Side-chain replacements in a nanobody against a Terrabacteria transcriptional regulator

The target was a transcriptional regulator from the Terrabacteria group, or possibly one domain of it.

Target sequence: MRTNFDDGLPIFQQIAEMFEDDILTGVYNEEEEVISTTQFAITFQINPATAVKGIALLVNEGVLYKKIGLGMYVVAKGAKLIVMKKRRERLMTIFTS

Starting nanobody, numbered sequentially along the chain: EVQLVESGGGLVQPGRSLTLSCAASGSISDRDTFGWYRQAPGKQRELVAAIMSRLINYADSVKGRFTISRDNAKNSIYLQMNSLRPEDTALYYCARPSKKPSEGNYWGQGTQVTVSS

Folding the sequences together gives this model.
Amino acid sequence: MRTNFDDGLPIFQQIAEMFEDDILTGVYNEEEEVISTTQFAITFQINPATAVKGIALLVNEGVLYKKIGLGMYVVAKGAKLIVMKKRRERLMTIFTS
Amino acid sequence: EVQLVESGGGLVQPGRSLTLSCAASGSISDRDTFGWYRQAPGKQRELVAAIMSRLINYADSVKGRFTISRDNAKNSIYLQMNSLRPEDTALYYCARPSKKPSEGNYWGQGTQVTVSS
């Protein structure tokens, strides 16, 4: 069995949701470095483009940012509030679209 | 910066179980990535199991038989190996993959597992 992703959901979305959950629960704190997309993809046998796509969702939302000179992604200040807002908006879209 | 020391290896008969332990010299948390690797004589080192947060990956050859786990309070990572087979014979390593792509893993001496009748 490969990495324990749900077969019914896009893997890139599950990657983003994992980091969001970890931010919400305090596993990752503001300004903490996260594993590189390359190392993450190798270790968990994920297509590199899929890993990049999952991380890009979080960067586009302002939850992660790429630290210049470090070459790594970092949890943004206020990321927890951003994630909470994103999940509330997703729920409203399901009920109102 | 974190040293990892493997233990729990030994000689066992096929079908038996072993638990490998990996003691970390510093605090560990769910955000840390850990892996168990193995190298049999004449073969390349291969990933056996990895854990980060709720993600767990197993090599196809061991899934259903091996279980990786983490106890942050004890600064330890475990590999429960059940239904051992002769092909599981190898030197087993615990590793913490570097967060940066330019840094390689630190590898200790490992712990030997030998499965033989």

All structures and changes in binding described here came from computation, and none was checked by experiment.

Step 1. The replacement p.Arg54Tyr, in CDR2, was predicted to weaken binding relative to the starting design. Arg54 had formed a salt bridge with target Asp21, rested against target Met18 and made a backbone hydrogen bond to target Asn4. Tyrosine could not supply the positive charge, a plausible cost, although the variant gave no reliable pose to inspect. The starting design remained the template, the best design so far and the basis for the next comparison.

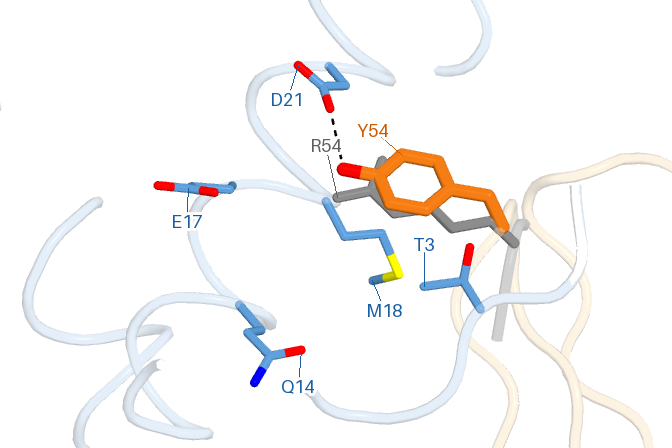
Binder p.Arg54Tyr near target Met18 and Asp21, with the old side chain in gray, the new one in orange and target residues in blue. Each close-up shows one of several predicted models, with close polar atoms joined by dashes; the text counts only contacts that most of the models share.

Step 2. The pair p.Arg54Tyr/p.Ile56Arg was expected to hurt, and the template was kept. In CDR2, Ile56 had hydrogen-bonded to target Asn4 through its backbone. An arginine there apparently did not make up for the one removed from position 54, but the modelled complex was too uncertain to show why.

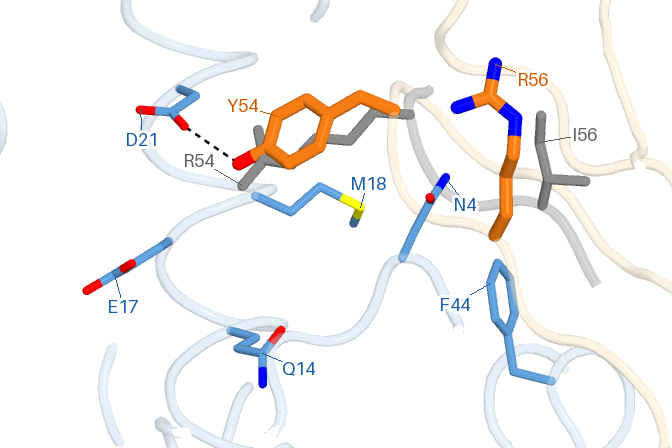
Binder p.Arg54Tyr/p.Ile56Arg with target Asn4, Met18, Asp21 and Phe44.

Step 3. With p.Met52Leu, in CDR2, the modelled interface improved. Met52 had lain against target Met18, Ile35, Phe40 and Phe44. Leucine kept all of these except Ile35, which binder Lys99 now touched. Being branched and less flexible than methionine, leucine may have filled this hydrophobic patch with less loss of freedom. This variant became the template.

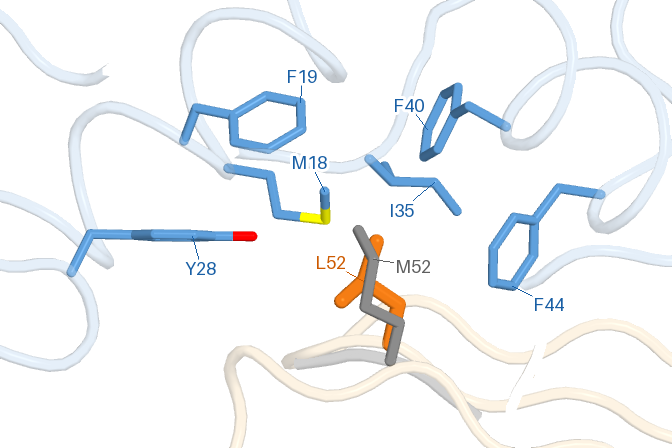
Binder p.Met52Leu among target Met18, Ile35, Phe40 and Phe44.

Step 4. The combination p.Arg31Lys/p.Asn57Phe was computed to be favorable and was carried forward. In CDR1, Lys31 preserved the salt bridge to target Glu32 and the contacts with target Val27 and Tyr28. In CDR2, Asn57 had touched target Met1, Thr3 and Phe44 and hydrogen-bonded to the backbone of target Thr43, whereas Phe57 lay against target Phe44 and Gln45. Binder Ser98 gained a backbone hydrogen bond to target Gln39, while binder Thr33 and Ala50 lost their packing against Phe44. A nonpolar neighbor may have suited that target ring, but neither replacement was tested alone.

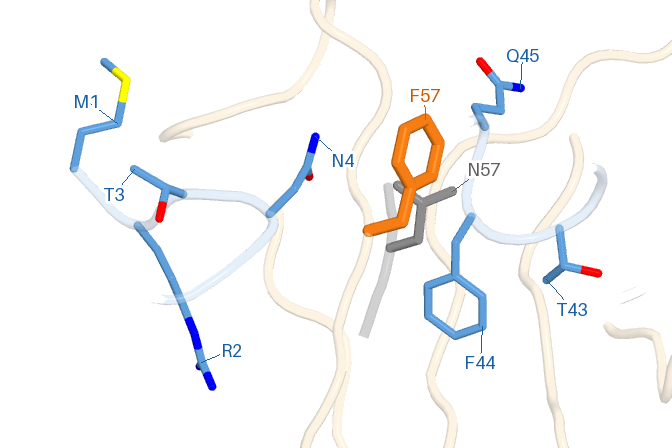
Binder p.Asn57Phe beside target Thr3, Thr43, Phe44 and Gln45.

Step 5. After p.Lys100Val, in CDR3, predicted binding was greatly reduced. Lys100 had reached the backbone of target Leu70 with a hydrogen bond and leaned on target Met72. Valine has neither the length nor the polar tip of lysine, which may have mattered, though no trustworthy pose emerged. The template kept Lys100.

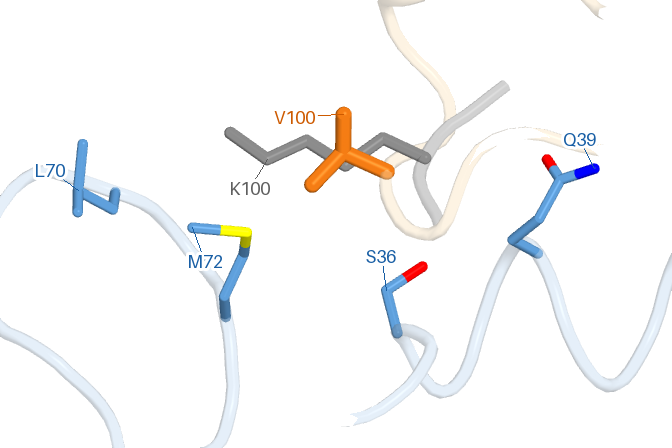
Binder p.Lys100Val near target Leu70 and Met72.

Step 6. The CDR2 replacement p.Arg54His was computed to be strongly unfavorable and was dropped. In this template, the one steady contact of Arg54 was its salt bridge to target Asp21. Histidine is shorter and mostly uncharged at neutral pH, so loss of that pairing was a likely cause, as with tyrosine. Its own position could not be modelled with confidence.

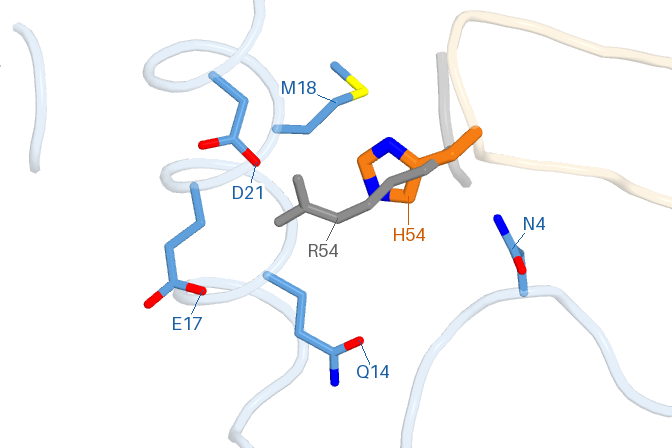
Binder p.Arg54His with target Glu17, Met18 and Asp21.

Step 7. Together, p.Thr33Val/p.Ser98Gly were predicted to strengthen binding greatly, and both entered the template. In CDR1, Thr33 had only grazed target Ile35, Thr43 and Phe44, while Val33 settled against Phe44. Exchanging a hydroxyl for a methyl group plausibly suited that aromatic surface. In CDR3, Gly98 kept the backbone hydrogen bond to target Gln39. Binder Ala50 regained its contact with target Phe44, and binder Arg54 its hydrogen bond to target Asn4. The share of each replacement remained unresolved.

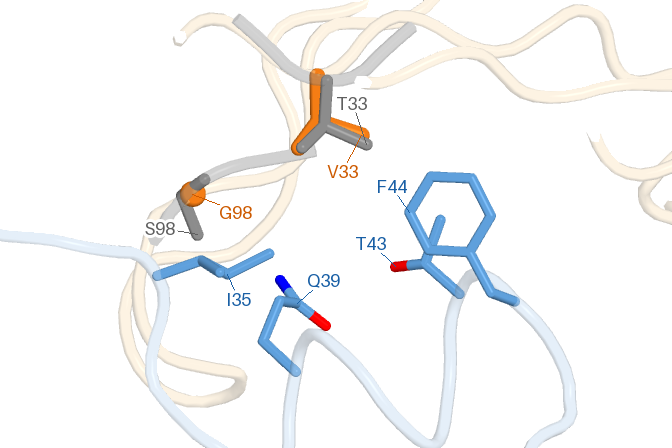
Binder p.Thr33Val/p.Ser98Gly with target Ile35, Gln39, Thr43 and Phe44.

Step 8. With p.Phe57Asn/p.Lys100Asn, the modelled interface deteriorated sharply, so the template stood. Phe57 had contacted target Arg2, Phe44 and Gln45; Asn57 touched target Phe5 and Phe44 and hydrogen-bonded to the latter's backbone. Asn100 gave up target Met72 and made a backbone hydrogen bond to target Gln39. Binder Arg54 and Ile56 each lost a hydrogen bond to target Asn4, suggesting a looser hold on the target's N-terminal segment. Either replacement could have been responsible.

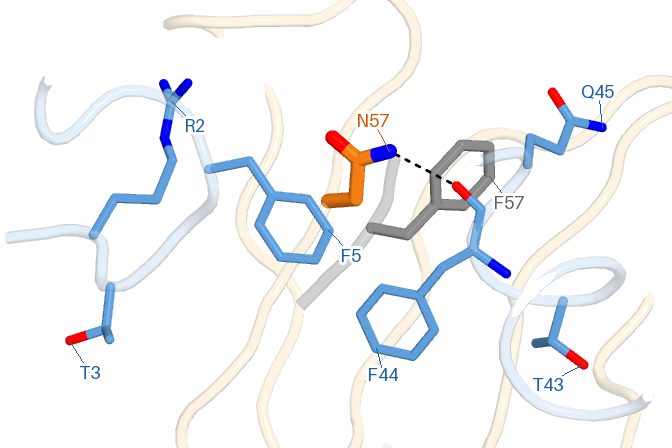
Binder p.Phe57Asn near target Arg2, Phe5, Phe44 and Gln45.

Step 9. The pair p.Phe57Lys/p.Gly98Ser was expected to hurt badly and was not retained. Lys57 lay against target Phe5 and Phe44 and hydrogen-bonded to the backbones of target Phe44 and Gln45, while Ser98 kept the bond to target Gln39. However, binder Arg54 and Ile56 lost their hydrogen bonds to target Asn4. The new polar contacts may have come at the expense of that pairing, although restoring serine also undid part of step 7.

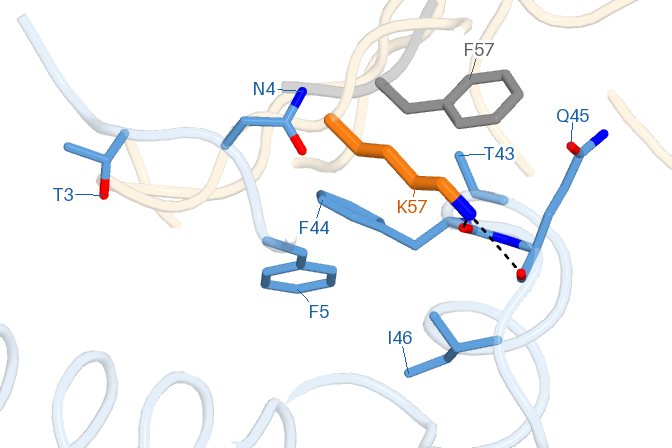
Binder p.Phe57Lys with target Asn4, Phe5, Phe44 and Gln45.

Step 10. Under p.Phe57Ala/p.Gly98Gln, predicted binding was essentially unchanged, and the template stayed as it was. Ala57 touched target Thr3 and Phe44, Gln98 maintained the backbone bond to target Gln39, and the bonds to target Asn4 survived. Unless the two replacements offset each other, neither a ring at position 57 nor glycine at position 98 was essential.

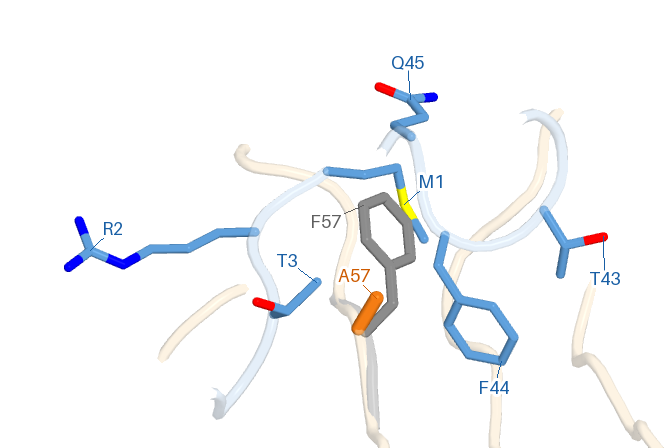
Binder p.Phe57Ala beside target Arg2, Thr3, Phe44 and Gln45.

Step 11. The adjacent CDR2 replacements p.Phe57Pro/p.Tyr58His were predicted to weaken binding severely and were discarded. Tyr58 had paired backbone to backbone with target Arg2. Proline lacks an amide hydrogen and restricts the chain, so it may have distorted the stretch that ran along the target's N-terminus. Without a dependable pose, this could not be separated from an effect of histidine.

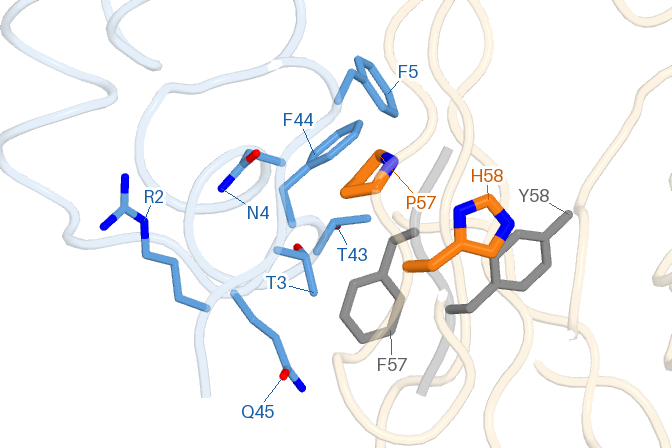
Binder p.Phe57Pro/p.Tyr58His near target Arg2, Asn4 and Phe44.

Step 12. The combination p.Arg54Met/p.Gly98Tyr was computed to be highly unfavorable, leaving the template in place. Met54 contacted target Met1 and Arg2 instead of Asn4, Met18 and Asp21, and the salt bridge was gone. Tyr98 still made the backbone bond to target Gln39. The result fitted the earlier losses of charge at position 54, though the bulk of Tyr98 might also have contributed.

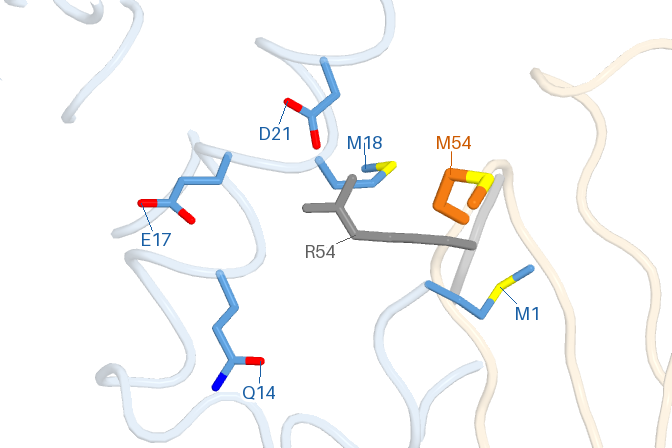
Binder p.Arg54Met with target Met1, Met18 and Asp21.

Step 13. In CDR2, p.Ile56Leu was expected to make little difference and was not adopted. Leu56 kept both backbone hydrogen bonds to target Asn4 and added some packing against it, while binder Lys99 lost contact with target Ile35. This position seemed to work mainly through its backbone, which the two isomers could present equally well.

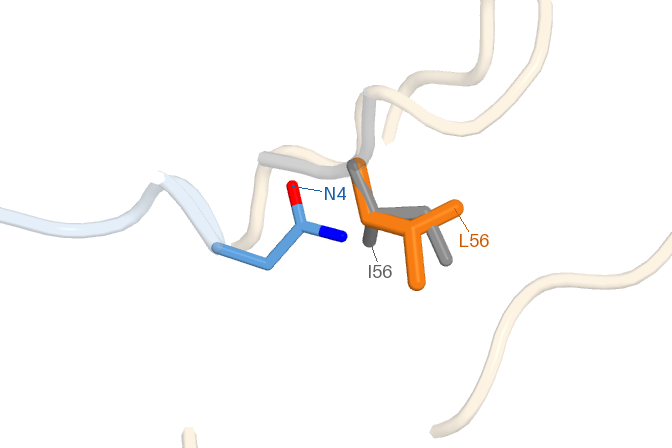
Binder p.Ile56Leu next to target Asn4.

Step 14. With p.Val33Trp/p.Ile51Phe, predicted binding fell steeply, and neither replacement was kept. Val33 had sat against target Phe44, which Ile51 in CDR2 only brushed. Two large rings may have crowded the interface or disturbed the nanobody's own packing, but the variant could not be placed on the target with any certainty.

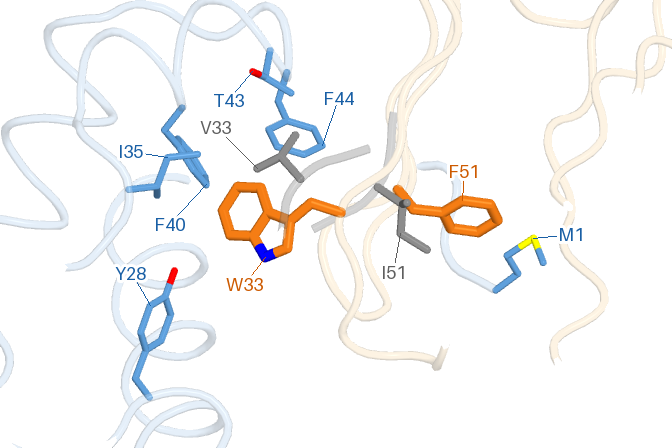
Binder p.Val33Trp/p.Ile51Phe near target Ile35, Phe40, Thr43 and Phe44.

Step 15. The pair p.Asp30Ala/p.Lys99Pro was computed to be unfavorable, and the template was retained. In CDR1, Ala30 touched target Val27 as aspartate had. In CDR3, Pro99 preserved the backbone hydrogen bonds to target Ser36 but lost the lysine's contacts with target Glu33 and Ile35. That lost packing was a plausible cause, although an effect of Ala30 was not excluded.

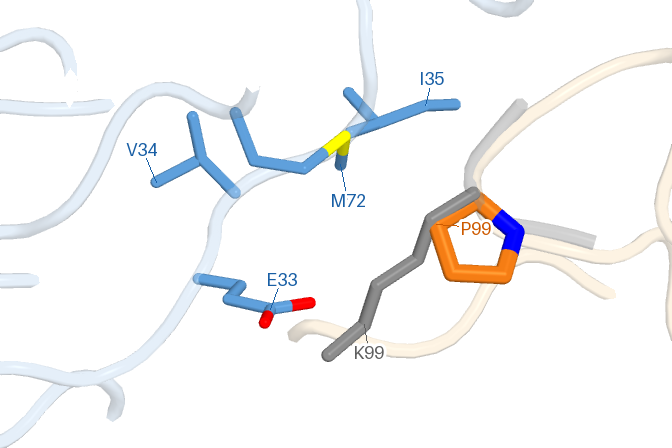
Binder p.Lys99Pro beside target Glu33, Val34 and Ile35.

Step 16. After the CDR3 replacements p.Lys100Asn/p.Glu103Asn, the modelled interface deteriorated markedly, and both were set aside. Asn100 still touched target Met72, and position 103 had no stable target contact before or after. Binder Leu55 lost its contact with target Thr3, but so small a difference did not explain the size of the decline.

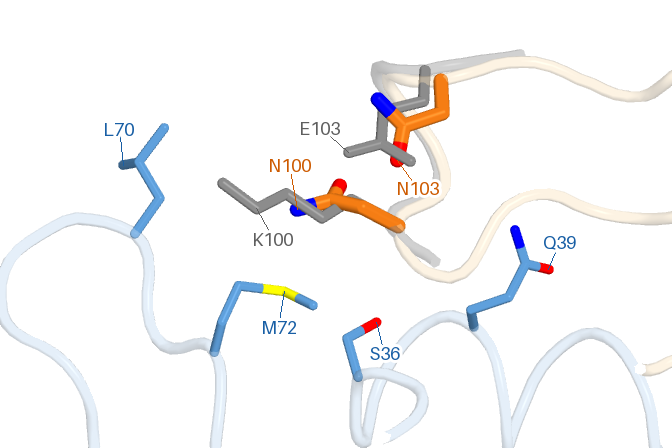
Binder p.Lys100Asn/p.Glu103Asn with target Ser36, Gln39, Leu70 and Met72.

The best design overall was the template from step 7, carrying p.Arg31Lys/p.Thr33Val/p.Met52Leu/p.Asn57Phe/p.Ser98Gly. Its predicted binding was greatly improved over the start, and its interface was modelled with confidence.

Final sequence: EVQLVESGGGLVQPGRSLTLSCAASGSISDKDVFGWYRQAPGKQRELVAAILSRLIFYADSVKGRFTISRDNAKNSIYLQMNSLRPEDTALYYCARPGKKPSEGNYWGQGTQVTVSS

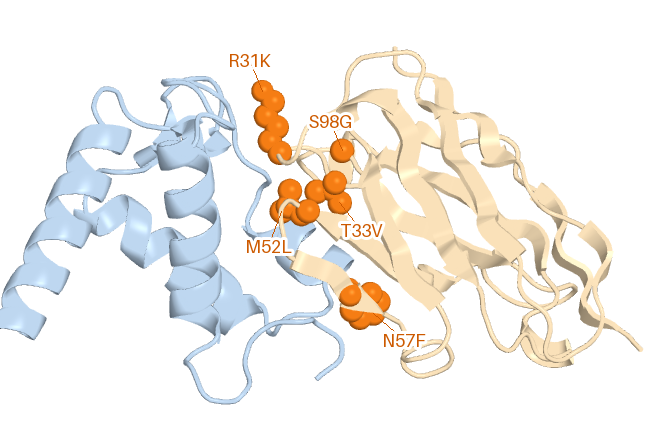
The whole final complex, with the target in pale blue, the binder in pale orange and side chains that differ from the start as orange spheres.

Against this target, the predictions favored a nonpolar surface around target Phe44 and the nearby Phe40 and Met18, supplied by binder Val33, Ala50, Leu52, Leu55 and Phe57. Only leucine at position 52 had its benefit isolated, and alanine appeared tolerable at position 57. Around that patch, the favored design paired binder Arg54 with target Asp21, binder Lys31 with target Glu32, and binder Ser53 with target Asp22. Backbone hydrogen bonds joined binder positions 54, 56 and 58 to target Asn4 and Arg2, and positions 98 and 99 to target Gln39 and Ser36. In CDR3, the long side chains of Lys99 and Lys100 reached target Glu33, Ile35 and Met72.

The predictions disfavored every variant that removed binder Arg54 or Lys100. On the less certain evidence of paired replacements, they also argued against large aromatic residues at binder positions 33 and 51, proline at 57 or 99, and asparagine or lysine at 57.